The target is bacterial tRNA pseudouridine synthase B, an enzyme that converts a uridine in tRNA to pseudouridine. The binder, a nanobody, is modelled at a site where a helix and its flanking loops lie beside a β-sheet.

Target sequence: MTRFEEQLDADQNGRILCVDKPEGWTSFDAVKKIRKQLRVKKIGHAGTLDPFATGLLLVCTGRATKQVEKLMELEKEYIGEIELGKVTDTYDKTGKILATHDTSHVQLGDVTRVCWSFQGDLLQKPPMYSAVKINGERLYKLARQGKTVARQPRKVKVYEIEILDFKNPIIELRIVCSRGTYVRSIAHDIGEKLGCGAHLKSLVRTRIGSYRLQNAHSISDLIQTYENTFES

Starting nanobody: EVQLVESGGGLVQPGGSLRLSCAASGFDFGDHQMSWVRQAPGKGLEWVATILKDGSNKDYVDSVKGRFTISRDNAKKSLYLQMNSLRAEDTAVYYCAKAIGDDDPPNYRGQGTLVTVSS

Predicted complex (target, then binder):
């Protein structure tokens, strides 16, 4: 039996599955697909990934669903690409471009100093395109209606921020951060501080606590392993 | 664990040169940005230079551009700072740093090496 099959066979008592979420899927889509195809009753995930993002999604089955809140408290590691010079309404590549600016003045030293300012304790306004509720309404629903509402900044912590590459207008960053940190907001705010605007072009979650993306399985591989196991 | 050990500091006259070295261990050196920061007497930390993992993407604080050169040897897990045309205002303790931040763990910055530029 493969490692996937061993995890699936233990699902009555519950497991924490390391899933590599594909681009374009919501975290709910991933959970729903796994629940349906693997025929598990009790299932949930331990930390949302935006549809445009990829990488590590922890999916809890059975009795392991009791661990979801504990897992959500773990630190997260991301690799993201920030595109300078373009501001979008969603703070990522899926949004409408609101402004464009020249980026030719931006040098690695500027990026280094700005990234320094984000390490540590940070007050962060949730993006309008988010699942946060204000007055009973989710922000993304209001954003789709063209509305913007005031929202309280939330305290988060950036434990590590590191420039992996800079080829203007693209910054590649590695970020380790606390629960509730919006990397889209960090991308937007870096662009503001650099004076040229920015948005998040790509995002991969590479780690949650001690769980690592290199140990994760694609949804396709999980489904294929399950089908092969039950055809006999 | 992360360990960074600086060397190459000393007393030098204005206009002189020094080469600082940093030996790194306890992490995948070739996968990370590295920086030099310095602390002059009675002042806070000042960013001096950063070099990204491939060694070609690098930048400097304006006050040292044209005089200092940051470099790295990923095979030897070593970071360097060539300092030419030294001035009195370059007097500081120089630190090799894996990350840039006031809250960094103590082992993400070395013990430092003192550079004194004085006649």
């Amino acid at each position: 039996m493969t490692r996937f099959e061993e995890q699936l066979d233990a699902d009555q008592n519950g497991r924490i599955l390391c899933v590599d979420k594909p681009e374009g899927w919501t975290s709910f889509d991933a959970v729903k697909k796994i629940r349906k195809q693997l025929r598990v009753k009790k299932i949930g995930h331990a930390g949302t990934l935006d549809p445009f993002a990829t990488g590590l999604l922890l999916v809890c089955t059975g009795r392991a669903t009791k661990q979801v809140e504990k897992l959500m408290e773990l630190e997260k590691e991301y690799i993201g690409e920030i595109e300078l010079g373009k501001v979008t309404d969603t703070y990522d590549k899926t949004g409408k471009i609101l402004a464009t600016h020249d980026t030719s003045h931006v040098q690695l030293g500027d990026v280094t100093r700005v990234c320094w300012s984000f390490q540590g304790d940070l007050l962060q306004k949730p993006p309008m395109y988010s699942a946060v509720k204000i007055n009973g309404e989710r922000l993304y629903k209001l954003a789709r209606q063209g509305k913007t509402v005031a929202r309280q900044p939330r305290k988060v912590k950036v434990y590590e921020i590191e420039i992996l590459d800079f080829k203007n207008p693209i910054i590649e960053l590695r970020i380790v951060c606390s629960r509730g940190t919006y990397v889209r907001s960090i991308a937007h705010d870096i662009g503001e501080k650099l004076g040229c605007g920015a948005h998040l072009k790509s995002l991969v979650r590479t780690r949650i606590g001690s769980y690592r993306l290199q140990n994760a399985h694609s949804i396709s591989d999980l489904i294929q392993t399950y089908e092969n196991t039950f055809e006999s | 664990e992360v360990q960074l050990v600086e060397s190459g500091g000393g007393l030098v006259q204005p206009g002189g040169s020094l080469r600082l070295s940093c030996a790194a261990s306890g992490f995948d050196f070739g996968d990370h940005q590295m920086s030099w920061v310095r602390q002059a007497p009675g002042k806070g930390l000042e960013w001096v230079a950063t070099i990204l993992k491939d060694g070609s993407n690098k930048d400097y604080v304006d006050s040292v551009k044209g005089r200092f050169t940051i470099s790295r040897d990923n095979a030897k897990k070593s970071l360097y700072l060539q300092m030419n045309s030294l001035r009195a205002e370059d007097t500081a303790v120089y630190y090799c740093a894996k990350a840039i931040g006031d809250d960094d763990p103590p082992n993400y910055r070395g013990q430092g090496t003192l550079v004194t530029v004085s006649s």

Residues are numbered sequentially along each chain, without an antibody numbering scheme. All structures and effects here come from comparing computer predictions of the complex, and none is measured.

## Round 1: K53R

The nanobody's K53, in CDR2, only grazes target L164. With arginine there, computed binding goes up, and this variant becomes the working design. R53 rests against L164 and hydrogen-bonds to its backbone, probably helped by the guanidinium group's reach and extra donors.

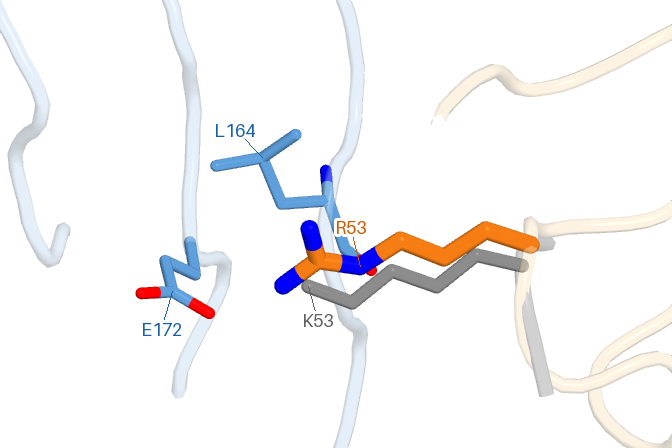
K53R beside target L164 and E172, with the old side chain gray, the new one orange and target residues blue. Here and below, any dashes link polar atoms that lie close in one sampled model; some don't hold up in repeat predictions, and the text doesn't count them.

## Round 2: N57I

N57, also in CDR2, hydrogen-bonds to the backbone of target F166. Isoleucine sends computed binding far down, leaving no reliable pose, so N57 stays. The branched hydrocarbon cannot make that bond and may also fit poorly.

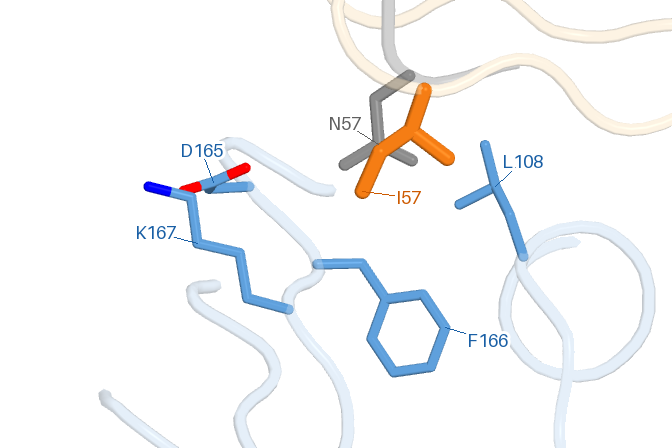
N57I laid onto the earlier pose, near target L108, D165 and F166.

## Round 3: L52W+I100Y

L52 in CDR2 nestles against target L108, I163 and D165, while I100 in CDR3 leans on target W116. Computed binding goes down sharply, and both mutations are dropped. The complex cannot be modelled confidently. Crowding by the larger rings is plausible, but neither can be blamed alone.

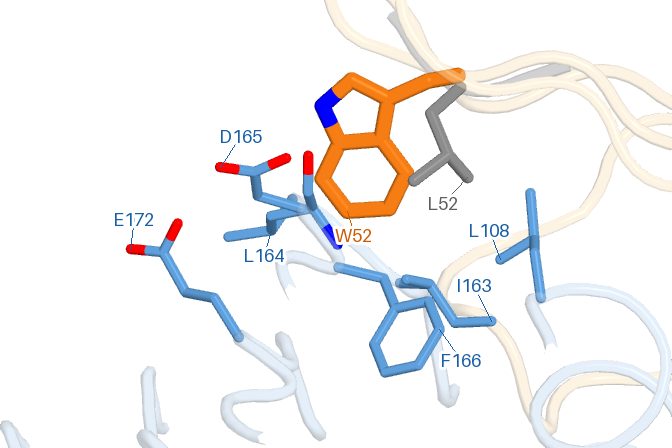
L52W laid onto the earlier pose, among target L108, I163, D165 and F166.

## Round 4: D103P

D103 in CDR3 just brushes target G120. Proline takes computed binding up and is kept. It makes no lasting target contact, and the nanobody loses R53's packing on target L164 and D104's hydrogen bond to target Q119. The contacts do not explain the gain, though proline may stiffen the loop.

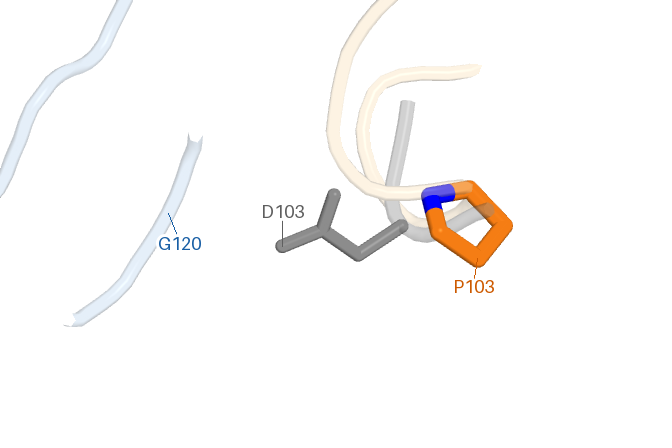
D103P next to target G120.

## Round 5: N57M

Methionine replaces the asparagine bonded to the backbone of target F166. Computed binding goes down, so the working design keeps N57. M57 lies against target L108 and F166, apparently fitting better than the less flexible isoleucine, but this packing seems not to make up for asparagine's polar contact.

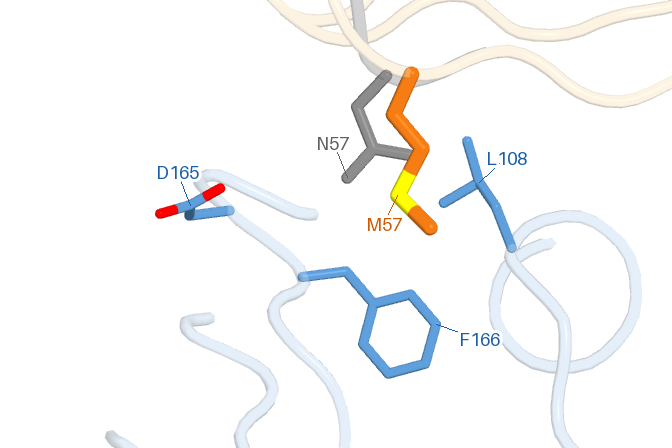
N57M with target L108, D165 and F166.

## Round 6: R53F

In the working design, R53 bonds to the backbone of target L164 and forms a salt bridge with target E172. With phenylalanine, computed binding goes far down and the pose becomes uncertain. Arginine stays, its likely advantage being the charge and donors that the ring lacks.

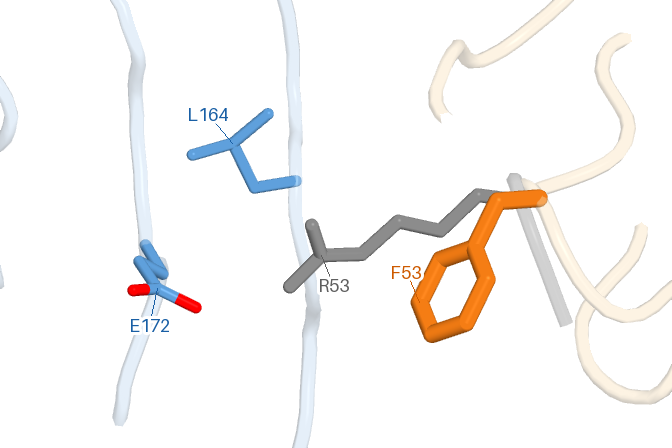
R53F near target L164 and E172.

## Round 7: D59H

D59 in CDR2 sits against target L108 and G109 and hydrogen-bonds to the G109 backbone. Histidine brings computed binding down steeply, gives no dependable pose and is discarded. A small, negative side chain probably suits this spot because the start of a helix exposes backbone NH groups.

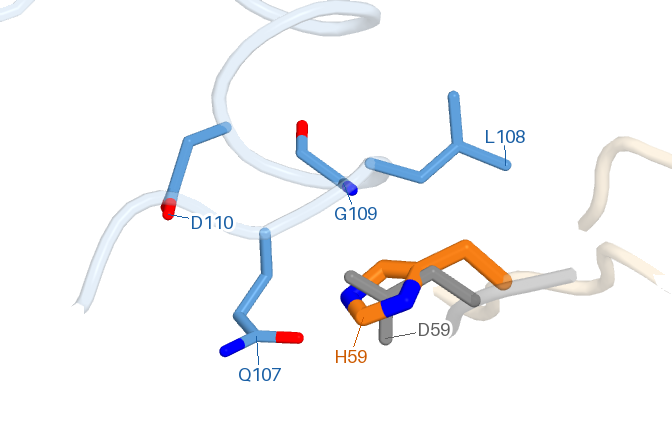
D59H beside target Q107, L108, G109 and D110.

## Round 8: D31Y+D59E+D102M

D31 in CDR1 skims target E162 and L164, D59 holds the start of the target helix, and D102 in CDR3 grazes target Q119. Computed binding goes down heavily, and nothing is retained. No trustworthy pose emerges. Glutamate may be too long for the bond to target G109, although the other mutations could contribute.

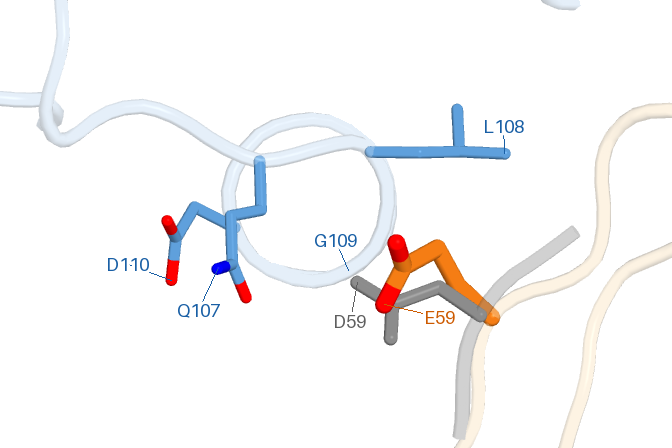
D59E near target Q107, L108, G109 and D110.

## Round 9: Q33M+D59Y+Y108N

Q33 in CDR1 packs against and hydrogen-bonds to target E162 and I163. D59 bonds to target G109, and the nanobody's Y108, in CDR3, touches and bonds to target E160. This set drives computed binding far down and is rejected. Without a credible pose the cause is unclear, though losing D59 fits the result for D59H alone.

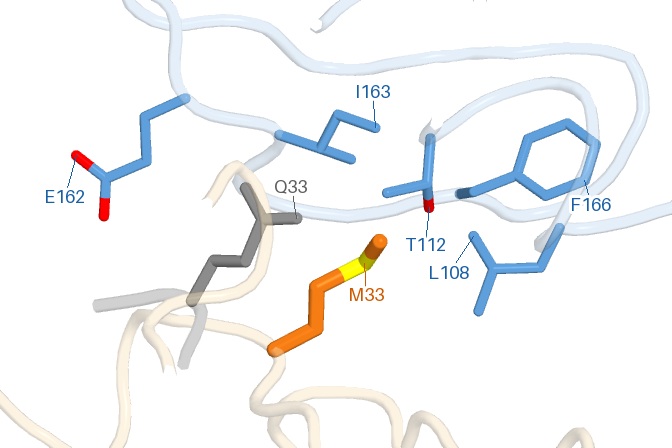
Q33M among target T112, E162 and I163.

## Round 10: D31G+N57H+G101S

D31 lightly contacts target E162 and L164, N57 bonds to target F166, and G101 in CDR3 bonds through its backbone to target Q119. Computed binding goes down, leaving the working design as it is. G31 remains marginal, H57 preserves the F166 bond and R53 regains packing on L164, but S101 only brushes Q119. The lost backbone bond or histidine's bulk could be responsible.

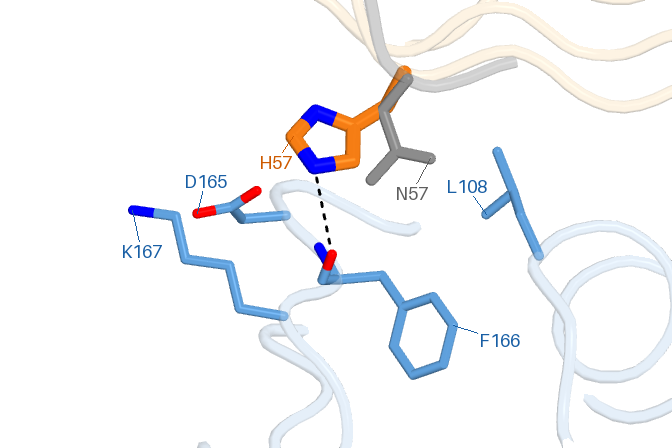
N57H with target L108, D165, F166 and K167.

## Round 11: D31L+I100W+G101E

D31 lies loosely by target E162 and L164, I100 rests on target W116, and G101 bonds to target Q119. The replacements take computed binding down and are set aside. L31 stays peripheral, W100 trades W116 packing for a backbone bond to Q119, and E101 approaches the similarly negative target E160. Despite some gains elsewhere, the nanobody's R53 and Y108 lose their polar contacts. These losses and charge repulsion may both matter.

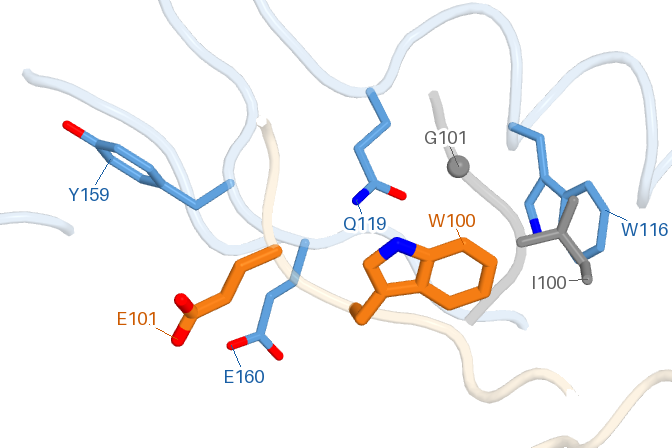
I100W+G101E near target W116, Q119 and E160, with the old binder laid onto the new pose.

## Round 12: A99G+P105N

Neither A99 nor P105, both in CDR3, touches the target consistently. Computed binding goes up, and the pair joins the working design. G99 barely reaches target E162, and N105 has no steady partner. Elsewhere, the nanobody's L45, T50 and I100 gain packing on target W116, L108 and Q119, respectively. Together the mutations may let the loop settle more snugly.

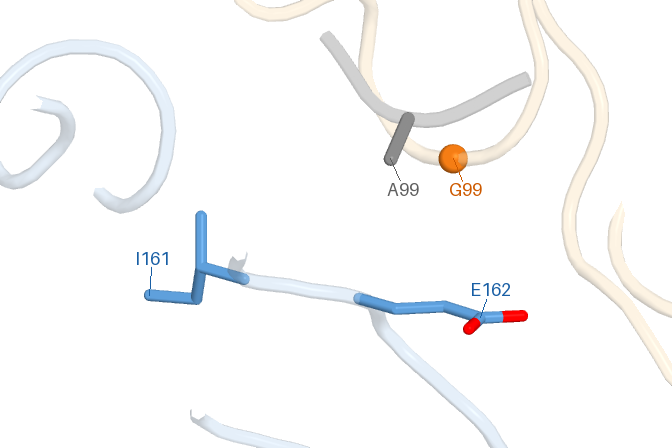
A99G beside target I161 and E162.

## Round 13: L52F+D59Y

L52 fits against target L108, I163 and D165, while D59 engages target L108 and G109. With aromatics at both positions, computed binding goes down sharply, and neither is kept. No reliable pose is found. Both mutations echo earlier losses, suggesting limited room, but their effects cannot be separated.

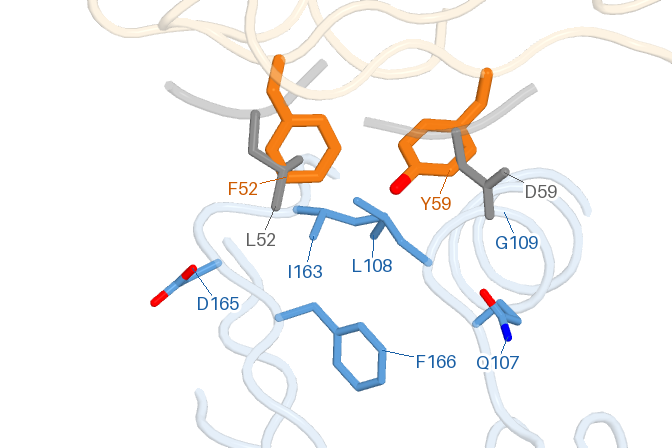
L52F+D59Y among target L108, G109, I163 and F166.

## Round 14: I100V+D102Y+P103R

I100 now contacts target T112, C115, W116, Q119, I161 and I163, while D102 rests on target Q119 and P103 on target W116. Computed binding holds about level, so the working design is unchanged. V100 retains every partner except W116, which the nanobody's W47 also loses. Y102 makes a backbone bond to Q119, and R103 lies against W116. The loop may be tolerant here, or gains and losses may cancel.

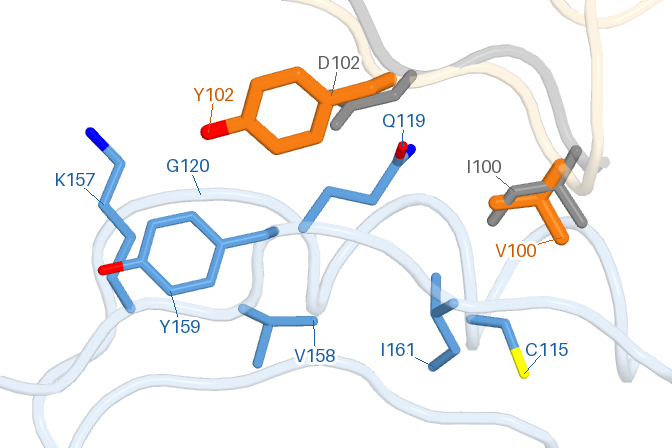
I100V+D102Y near target C115, Q119 and I161.

## Round 15: Q33Y+G101H+D102N

Q33 bonds to target E162 and I163, G101 now only skims target W116 and Q119, and D102 leans on that same glutamine. Computed binding goes down, and the variant is dropped. Y33 loses the I163 hydrogen bond and reaches target T112, H101 engages target T112 and R113, and N102 meets W116. The pose shifts, costing the framework's V37 and L45 their contact with W116, and W47 its contact with T112. Added bulk may be displacing the nanobody.

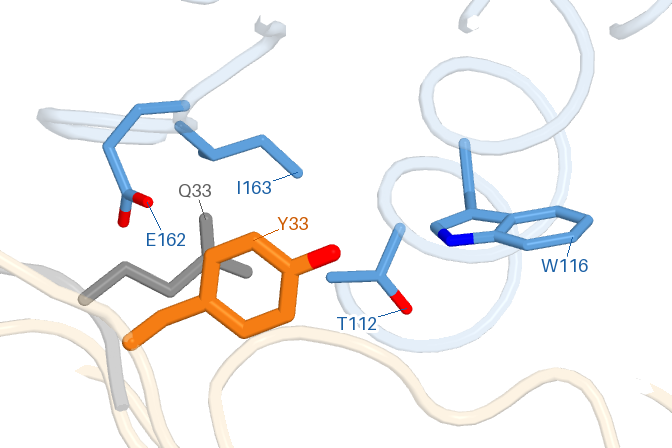
Q33Y with target T112, W116, E162 and I163.

## Round 16: Q33M+S56N+N105K

Q33 engages target E162 and I163, whereas S56 in CDR2 and N105 have no regular partners. This combination sends computed binding up and is carried forward. M33 keeps the packing and its backbone bond to E162 but gives up the bond to I163. N56 stays free, and K105 lies against target Q119.

Elsewhere, N57 gains a hydrogen bond to target D165, and D102 bonds to target Q119 and packs against target W116, while some framework packing disappears. The new loop contacts probably outweigh the losses, though no single mutation can be credited.

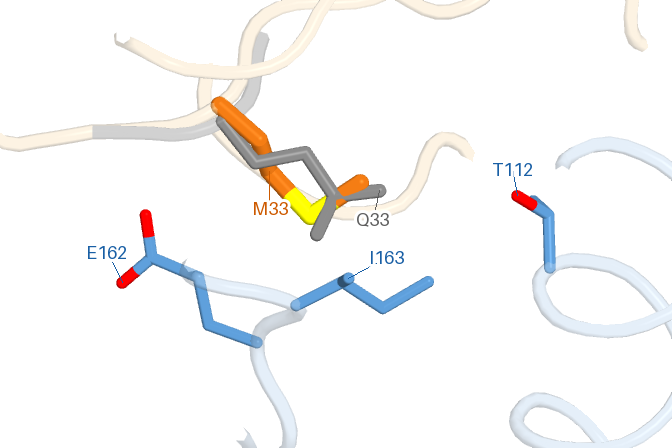
Q33M beside target T112, E162 and I163.

## Round 17: M33R+D59N

M33 lies along target E162 and I163, and D59 bonds to the backbone of target G109. Computed binding goes far down, so both original residues stay. With no dependable pose, the reason is tentative: arginine may bury a charge, or neutral asparagine may suit the start of the helix less well.

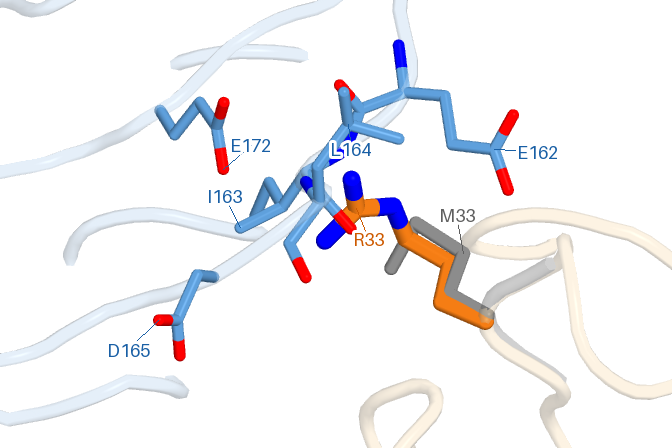
M33R laid onto the earlier pose, near target E162, I163 and L164.

## The final design

The best design carries Q33M+K53R+S56N+A99G+D103P+P105K, and its computed binding is far above that of the start.

Final sequence: EVQLVESGGGLVQPGGSLRLSCAASGFDFGDHMMSWVRQAPGKGLEWVATILRDGNNKDYVDSVKGRFTISRDNAKKSLYLQMNSLRAEDTAVYYCAKGIGDPDKPNYRGQGTLVTVSS

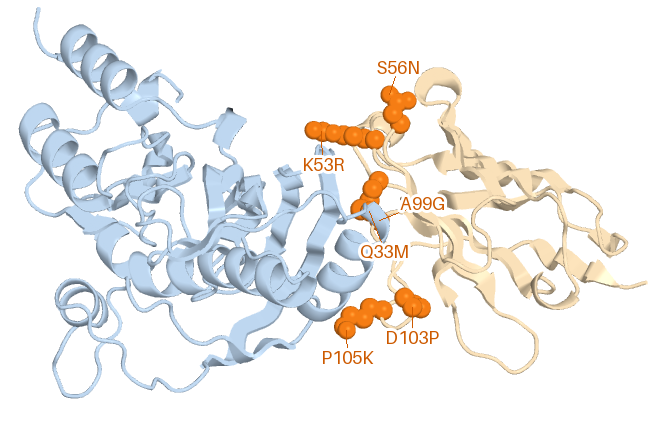
The final complex, with the target pale blue, the binder pale orange and side chains that differ from the start as orange spheres.

## What this target wants

The predictions favor a CDR2 that reaches the target's backbone with polar side chains. Arginine at 53 bonds to target L164 and pairs with E172, while asparagine at 57 bonds to target F166 and D165. Aspartate at 59 meets the helix at target G109, and every variant replacing it has much lower computed binding, although only histidine is tested alone.

For packing, the models favor medium-sized nonpolar residues: L52 against target L108, I163 and F166, M33 along target E162 and I163, and I100 between the target's helix and strand. The nanobody's H32 adds a hydrogen bond to target E162, and its W47 covers target T112 and W116. In CDR3, proline at 103 is favored, as are G99 and K105 in the combinations tried, in a loop that lies over target W116 and Q119.

The predictions argue against hydrophobic replacements at nanobody positions 53 and 57, and against giving up D59. Less certainly, since these appear only in combinations, they disfavor aromatics at 52 and 100, tyrosine or arginine at 33, and replacing the glycine at 101.